Target: archaeal ribonuclease P protein component 4.

Target sequence: MEKTSGGHKKIERKRKPSGQREIAGQRINELFALAEKEFSSEPELSNRYVSLAIRISQKYKVKIPSELKRRFCKGCHSYLVPGKNLRVRLQNSHLVYYCLSCKEIMRFPYIREQKQKRSERKL

Starting minibinder: MEEEFIEAFAEKFEKYGYDSRDDIEVVMVEIINNHPEFKKLLTNENIDYLADVFEKYGKDMSESEIKKILRDFLKLIQ

Predicted complex (target, then binder):
């Protein structure tokens, strides 16, 4: 941390070094894991963890991985579980997520290209 | 056990530092994951109190000062 522990220099706010961003990334992943764990018994706590992860992402300028972005509502930040508070439909080559809590709609490309490329491997 | 809360919090604060209220909240969440008995402490009022106190002391606190703050906090909210 500080190399001169006995120093009497005025404390300045530290820049957010790359080490802090790495820690923030780990915390974001842990918060989403905890949100999943708590969803069934304490959905409000689950949502609190998601909101905290989003604030940490913004504060430390660490992107939330795209897989995790699909686990919460961009409108109300609820943790989303298909069949509970999330409806998923396939429309026009997109996965369409309907948040049943706030009615927000999120669209993600449903890409069969990787599977089609494997199929084109030859017959 | 309150001592487990104090030790775990002080360790994370010393290791990762404190920059904002969200840092305090995430430390509390991490502790609660290992010690669910402290889940009730995760309130906006408690986090705001700790943030205000730690802001007064800045980032040049010793581990013993951090632990004293946490002991006083736990006594205050009982």
């Amino acid at each position: 941390m500080e190399k001169t522990s006995g120093g009497h220099k005025k404390i300045e706010r530290k820049r957010k070094p790359s080490g802090q961003r790495e820690i923030a990334g780990q915390r974001i992943n842990e918060l989403f894991a905890l949100a999943e764990k708590e969803f069934s018994s304490e959905p409000e706590l689950s949502n609190r963890y998601v909101s905290l992860a989003i604030r940490i992402s913004q504060k430390y300028k660490v992107k939330i991985p795209s897989e995790l972005k699909r686990r919460f509502c961009k409108g109300c930040h609820s943790y989303l579980v298909p069949g509970k508070n999330l409806r998923v439909r396939l429309q026009n080559s997109h996965l369409v997520y309907y948040c049943l809590s706030c009615k927000e709609i999120m669209r993600f490309p449903y890409i069969r290209e990787q599977k089609q490329k494997r199929s084109e491997r030859k017959l | 056990m309150e001592e487990e809360f104090i030790e775990a919090f002080a360790e994370k604060f010393e290791k990762y530092g404190y920059d904002s209220r969200d840092d305090i909240e995430v430390v509390m969440v991490e502790i609660i994951n290992n010690h669910p008995e402290f889940k009730k402490l995760l309130t906006n009022e408690n986090i705001d109190y700790l943030a205000d106190v730690f802001e007064k002391y800045g980032k040049d606190m010793s581990e013993s000062e951090i632990k004293k703050i946490l002991r006083d906090f736990l006594k205050l909210i009982q």

All structures and binding changes here come from a computational model that evaluates predicted interfaces, and none is measured.

## Variant 1

The pair p.Val26Asp and p.Glu55Met is predicted to weaken binding greatly relative to the starting design, which remains the baseline. Binder Val26, in helix 2, rests against target Arg27 and Leu52, while binder Glu55, in helix 3, has no steady partner. The variant cannot be placed reliably on the target. Burying a carboxylate where valine makes nonpolar contact is a likely cause, though the mutations are not tested separately.

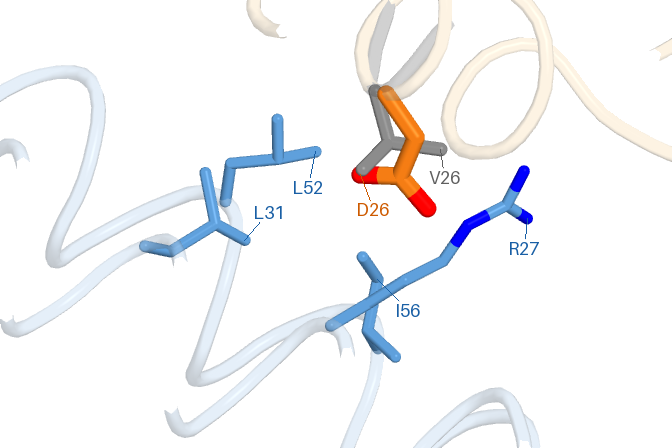
The p.Val26Asp mutation laid onto the baseline pose, with the old side chain gray, the new one orange, and target Arg27, Leu31, Leu52 and Ile56 blue. Each close-up shows one of several predicted models, with close polar atoms joined by dashes; the text goes by what most predictions agree on, which may be fewer bonds.

## Variant 2

With p.Glu25Asp and p.Val26Asn, the design is expected to be a much weaker binder. In helix 2, binder Glu25 forms salt bridges with target Arg48 and Arg55 and lies against target Leu52. Aspartate keeps the charge but shortens the reach, and asparagine makes the neighbouring position polar. Either could explain why no dependable binding mode emerges, and neither is kept.

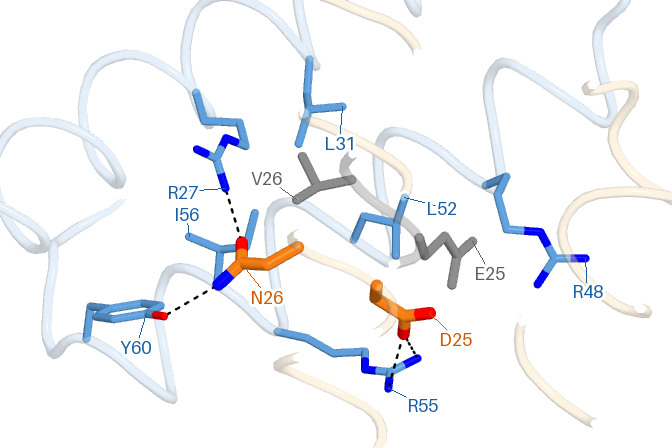
The p.Glu25Asp and p.Val26Asn mutations with target Arg27, Arg48, Leu52, Arg55 and Ile56.

## Variant 3

Combining p.Glu14Thr, p.Lys39Arg and p.Glu55Tyr is predicted to be strongly deleterious, so the baseline stands. Of these binder positions, only loop residue Lys39 steadily engages the target, pairing with its Glu38 and Glu42 and leaning on its Leu45. Arginine preserves the charge, but its broader guanidinium group may fit less well. The variant's pose is too uncertain to confirm this or to exclude the other mutations.

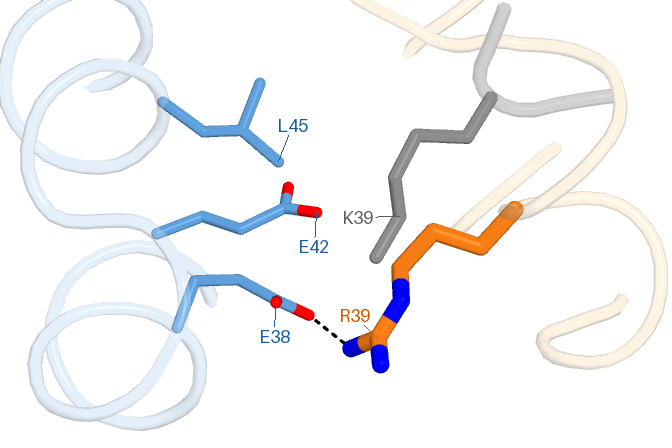
The p.Lys39Arg mutation with target Glu38, Glu42 and Leu45.

## Variant 4

Together, p.Glu14Asp, p.Val27Phe and p.Asn33Arg are predicted to boost binding. In helix 2, binder Asn33 rests on target Leu34, whereas Arg33 forms a salt bridge with target Glu30. That acid lies near the binder's own Glu30, so a positive charge may also ease their repulsion. Binder position 14 still has no steady contact, and position 27 only grazes target Arg27 with either side chain.

Elsewhere, binder Arg21 is no longer close to the like-charged target Arg48, binder Asp23 loses its hydrogen bond to target Tyr60, and binder Val29 leaves target Leu31. Arg33 is a plausible source of the gain, but its effect is not isolated. All three mutations enter the baseline.

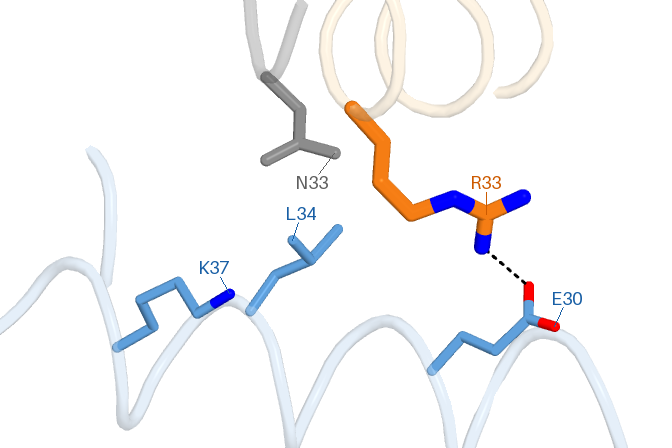
The p.Asn33Arg mutation with target Glu30, Leu34 and Lys37.

## Variant 5

The variant carrying p.Val26Ser and p.Lys67Glu is far inferior by the score and is dropped. Binder Val26 now sits among target Arg27, Leu52 and Ile56, while binder Lys67, in helix 4, has no lasting contact. A small, polar serine probably cannot fill this nonpolar site. As with aspartate and asparagine at position 26, no trustworthy pose results, although a second mutation is again present.

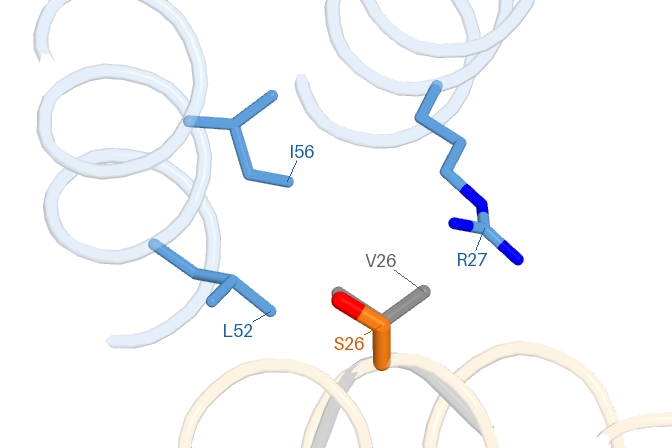
The p.Val26Ser mutation laid onto the baseline pose, with target Arg27, Leu52 and Ile56.

## Variant 6

Introducing p.Phe13Ile and p.Val29Ile is predicted to diminish binding. In helix 1, binder Phe13 touches target Ile11, a contact that isoleucine does not keep. The larger Ile29 in binder helix 2 retains target Tyr49 and adds Leu31, while binder Lys39 comes away from target Leu45. The extra bulk may disturb how helix 2 sits, but the contacts do not establish which mutation is costly. The baseline is unchanged.

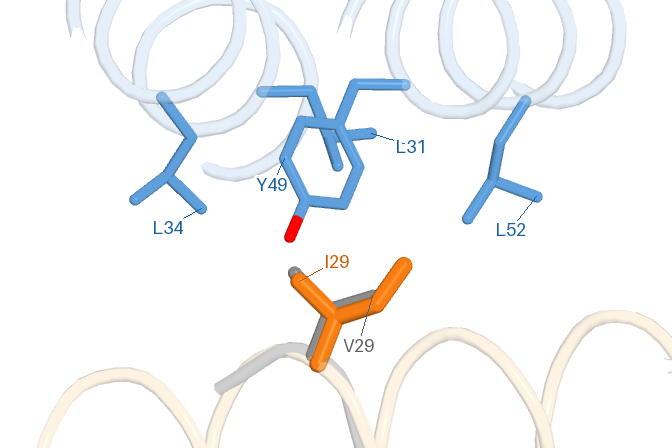
The p.Val29Ile mutation with target Leu31, Leu34, Tyr49 and Leu52.

## Variant 7

The set p.Asn44Trp, p.Tyr57Gln and p.Met61Leu is predicted to weaken binding sharply and is not kept. Binder Asn44, in helix 3, hydrogen-bonds to target Arg48, and binder Met61, in a loop, lies against target Ile11. Binder Tyr57 has no steady partner. Tryptophan is bulky and lacks asparagine's acceptor oxygen, so it may suit the arginine poorly, but without a reliable pose the cause stays open.

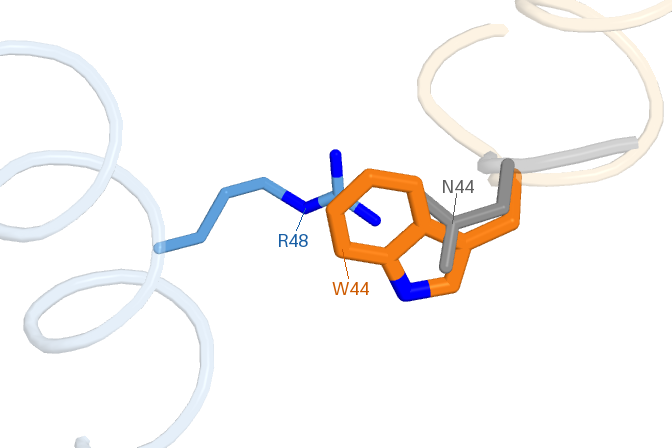
The p.Asn44Trp mutation laid onto the baseline pose, with target Arg48.

## Variant 8

A design with p.Asp14Ala and p.Lys67Glu is expected to be a weaker binder, and the baseline stays. Neither position, in binder helices 1 and 4 respectively, holds a steady target contact before or after. Binder Arg21 comes near target Arg48 again, but the contacts offer no clear explanation.

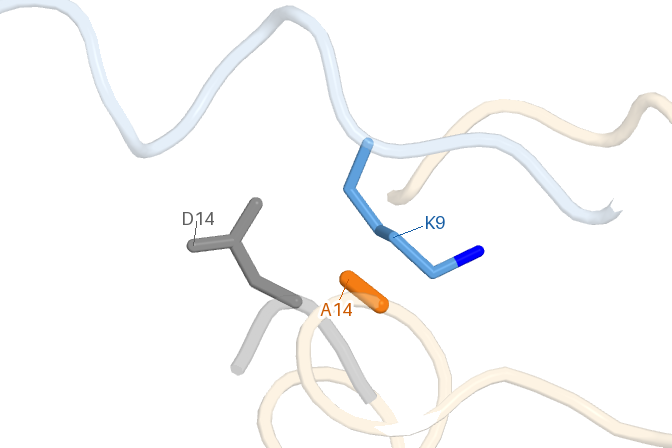
The p.Asp14Ala mutation with target Lys9.

## Variant 9

The mutations p.Asp23Glu, p.Tyr57Ile and p.Met61Tyr are jointly predicted to be deleterious. In helix 2, binder Glu23 keeps aspartate's salt bridge to target Lys59 and adds a hydrogen bond to target Tyr60. However, the binder shifts, its Asp22 loses contact with target Leu52, and its Tyr61 does not hold target Ile11 as methionine does. Binder position 57 remains unengaged. The lost packing may outweigh the new bond, and none of the mutations is retained.

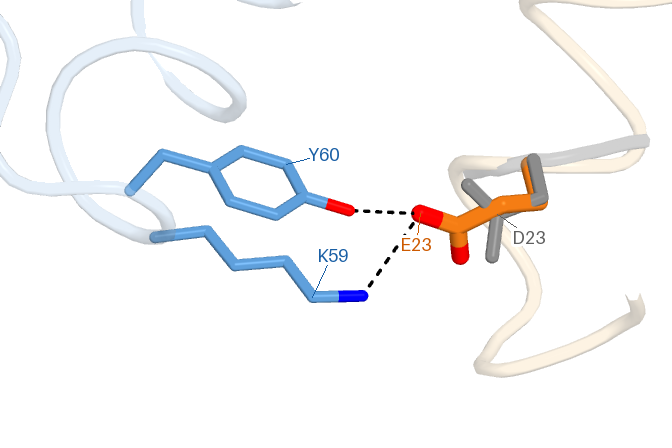
The p.Asp23Glu mutation with target Lys59 and Tyr60.

## Variant 10

Applying p.Tyr16Met, p.Lys39Arg and p.Lys56Leu is predicted to diminish binding severely, leaving the baseline in place. Binder Tyr16, in helix 1, lies against target Ile23 and Arg27, and methionine lacks its flat aromatic face. Binder Lys56 has no steady contact. This is the second variant with arginine at binder position 39 to lack a credible pose, which suggests, without proving, that target Glu38, Glu42 and Leu45 accommodate lysine better.

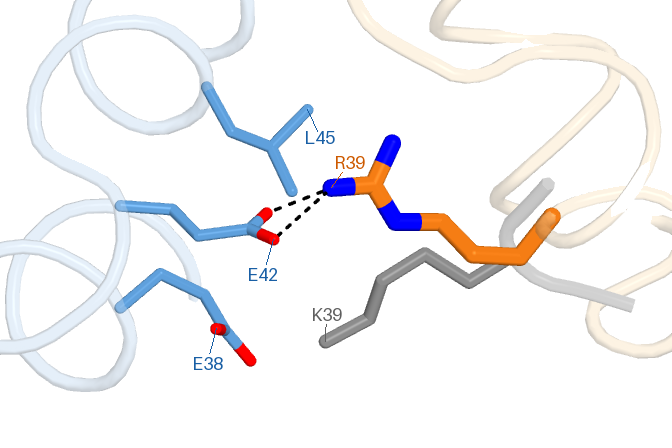
The p.Lys39Arg mutation shown with target Glu38, Glu42 and Leu45.

## Variant 11

With p.Phe13His, p.Asp19Glu and p.Lys56Glu, the design is far inferior by the score and is set aside. Binder Asp19, in the loop before helix 2, lies against target Lys59 and pairs with its charge. A longer acid might upset that geometry. Histidine also puts a more polar ring where binder Phe13 meets target Ile11, and binder position 56 reverses charge. The variant's placement is too uncertain to distinguish these effects.

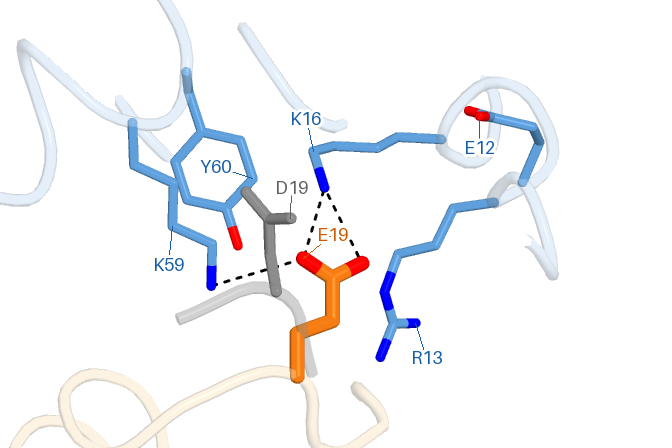
The p.Asp19Glu mutation with target Arg13, Lys16, Lys59 and Tyr60.

## Variant 12

The combination of p.Glu55Tyr, p.Tyr57Glu and p.Lys59Leu is predicted to be highly deleterious and is not adopted. In the baseline, binder Glu55 and Tyr57 in helix 3 have no steady partners, and the binder's loop residue Lys59 only brushes target Ile11 and Glu12. Even so, the variant yields no dependable pose, which these sparse contacts do not explain.

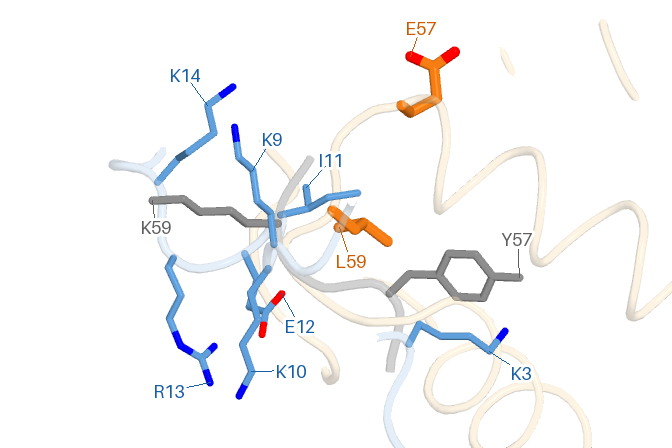
The p.Tyr57Glu and p.Lys59Leu mutations laid onto the baseline pose, with target Lys3 and Lys9 through Lys14.

## Variant 13

Pairing p.Thr43Ile with p.Lys59Ser is predicted to weaken binding greatly. Both are in binder loops. Position 43 skims target Arg48 before and after, while position 59 goes from faint contact with target Ile11 and Glu12 to faint contact with target Lys10, Ile11 and Arg13. Binder Arg21 also approaches target Arg48. Such small differences do not account for so large a loss. The baseline holds.

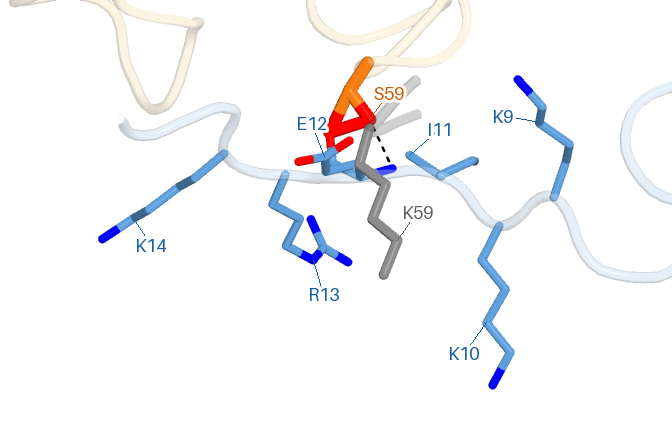
The p.Lys59Ser mutation with target Lys9 through Lys14.

## Variant 14

The helix 3 mutations p.Lys56Asp and p.Tyr57Asn give what is expected to be a weaker binder, and neither is carried forward. One reverses a charge and the other removes an aromatic ring, yet neither position steadily touches the target in either design. An effect on the binder's own helix is possible, since aspartate and asparagine are relatively poor helix formers.

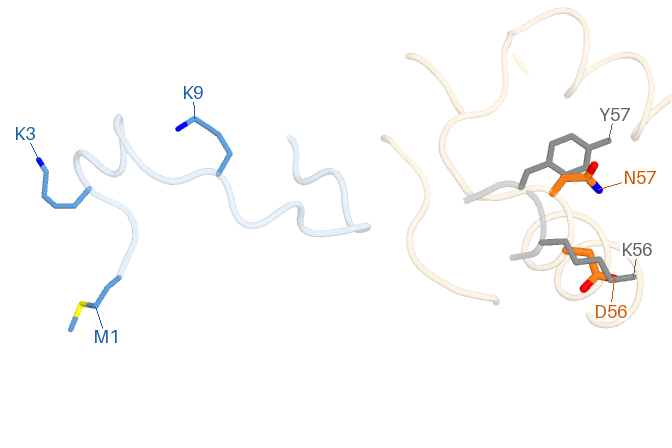
The p.Tyr57Asn and p.Lys56Asp mutations with target Met1, Lys3 and Lys9.

## Variant 15

Taken together, p.Tyr16Phe, p.Leu42Glu and p.Tyr57His are predicted to be neutral. Binder Phe16 keeps target Ile23 but loses Arg27. Binder loop residue Leu42 rests on target Arg48, whereas its glutamate replacement lies against target Leu45 and Tyr49 and hydrogen-bonds to the latter. Binder position 57 still has no partner.

Elsewhere, binder Val29 regains target Leu31, and binder Ile47 and Asp48 engage target Arg48 through packing and a salt bridge respectively. Binder Arg21 is no longer near target Arg55, but binder Ser20 and Asp23 lose their bonds to target Lys59. Gains and losses appear to cancel, and the baseline is retained.

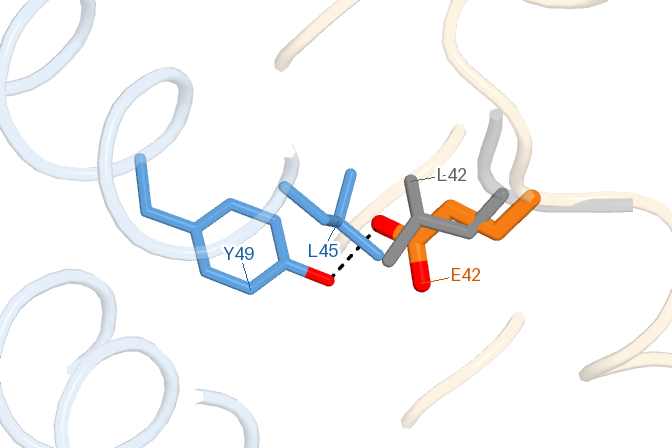
The p.Leu42Glu mutation with target Leu45 and Tyr49, with the baseline binder laid onto the new pose.

## Variant 16

The pair p.Phe13Ile and p.Glu55Asn is predicted to strengthen binding, and both join the baseline. Binder Ile13 gives up phenylalanine's contact with target Ile11, and binder position 55 has no steady contact either way. Binder Asp23 recovers its hydrogen bond to target Tyr60, which may help, although binder Lys12 and Arg21 now lie near the like charges of target Arg27 and Arg48 respectively. The contacts explain the gain only partly. Since p.Phe13Ile also appears in variant 6, the accompanying mutation seems to decide the outcome.

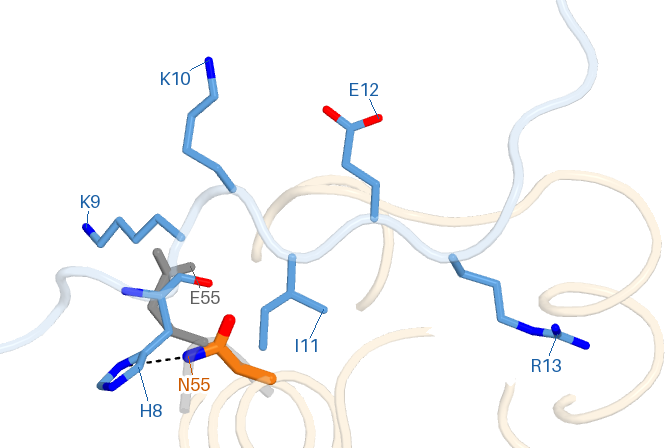
The p.Glu55Asn mutation with target His8 through Arg13.

## What the predictions favor

Variant 16 is the best design overall and is expected to be a stronger binder than the start. It carries p.Phe13Ile, p.Glu14Asp, p.Val27Phe, p.Asn33Arg and p.Glu55Asn.

Final sequence: MEEEFIEAFAEKIDKYGYDSRDDIEVFMVEIIRNHPEFKKLLTNENIDYLADVFNKYGKDMSESEIKKILRDFLKLIQ

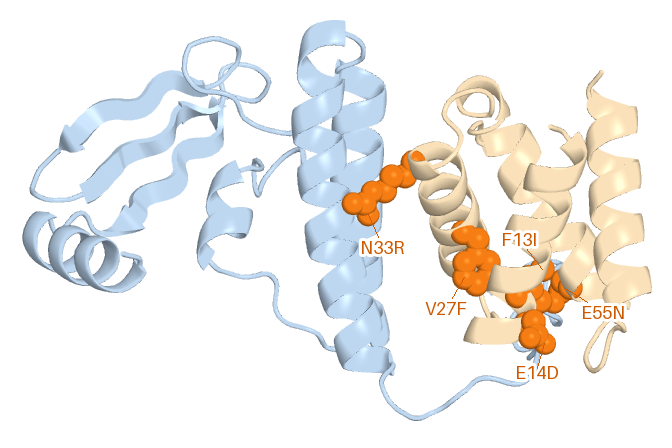
The whole final complex, with the target pale blue, the binder pale orange, and side chains that differ from the start as orange spheres.

The predictions favor an acidic helix 2 with a compact nonpolar centre. Binder Val26 sits against target Arg27, Leu52 and Ile56, and binder Val29 against target Tyr49. Around them, binder acids meet the target's basic residues: Asp19 and Asp23 pair with target Lys59, Asp22 with target Arg55, Glu25 with target Arg48 and Arg55, and Glu30 with target Arg27.

Where the target turns acidic, positive side chains are favored, with binder Arg33 facing target Glu30 and binder Lys39 facing target Glu38 and Glu42. An aromatic ring at binder position 16 covers target Ile23, binder Leu42 lies against target Arg48 and Tyr49, and the small polar binder residues Ser20 and Asn44 hydrogen-bond to target Lys59 and Arg48 respectively.

The predictions argue most consistently against polar residues at binder position 26 and arginine at 39. More tentatively, they disfavor changing the length of the acids at 19, 23 and 25, or adding bulk at 29 and 44. All of these preferences are inferred from combined mutations, and even positions with little target contact cannot be assumed free to change.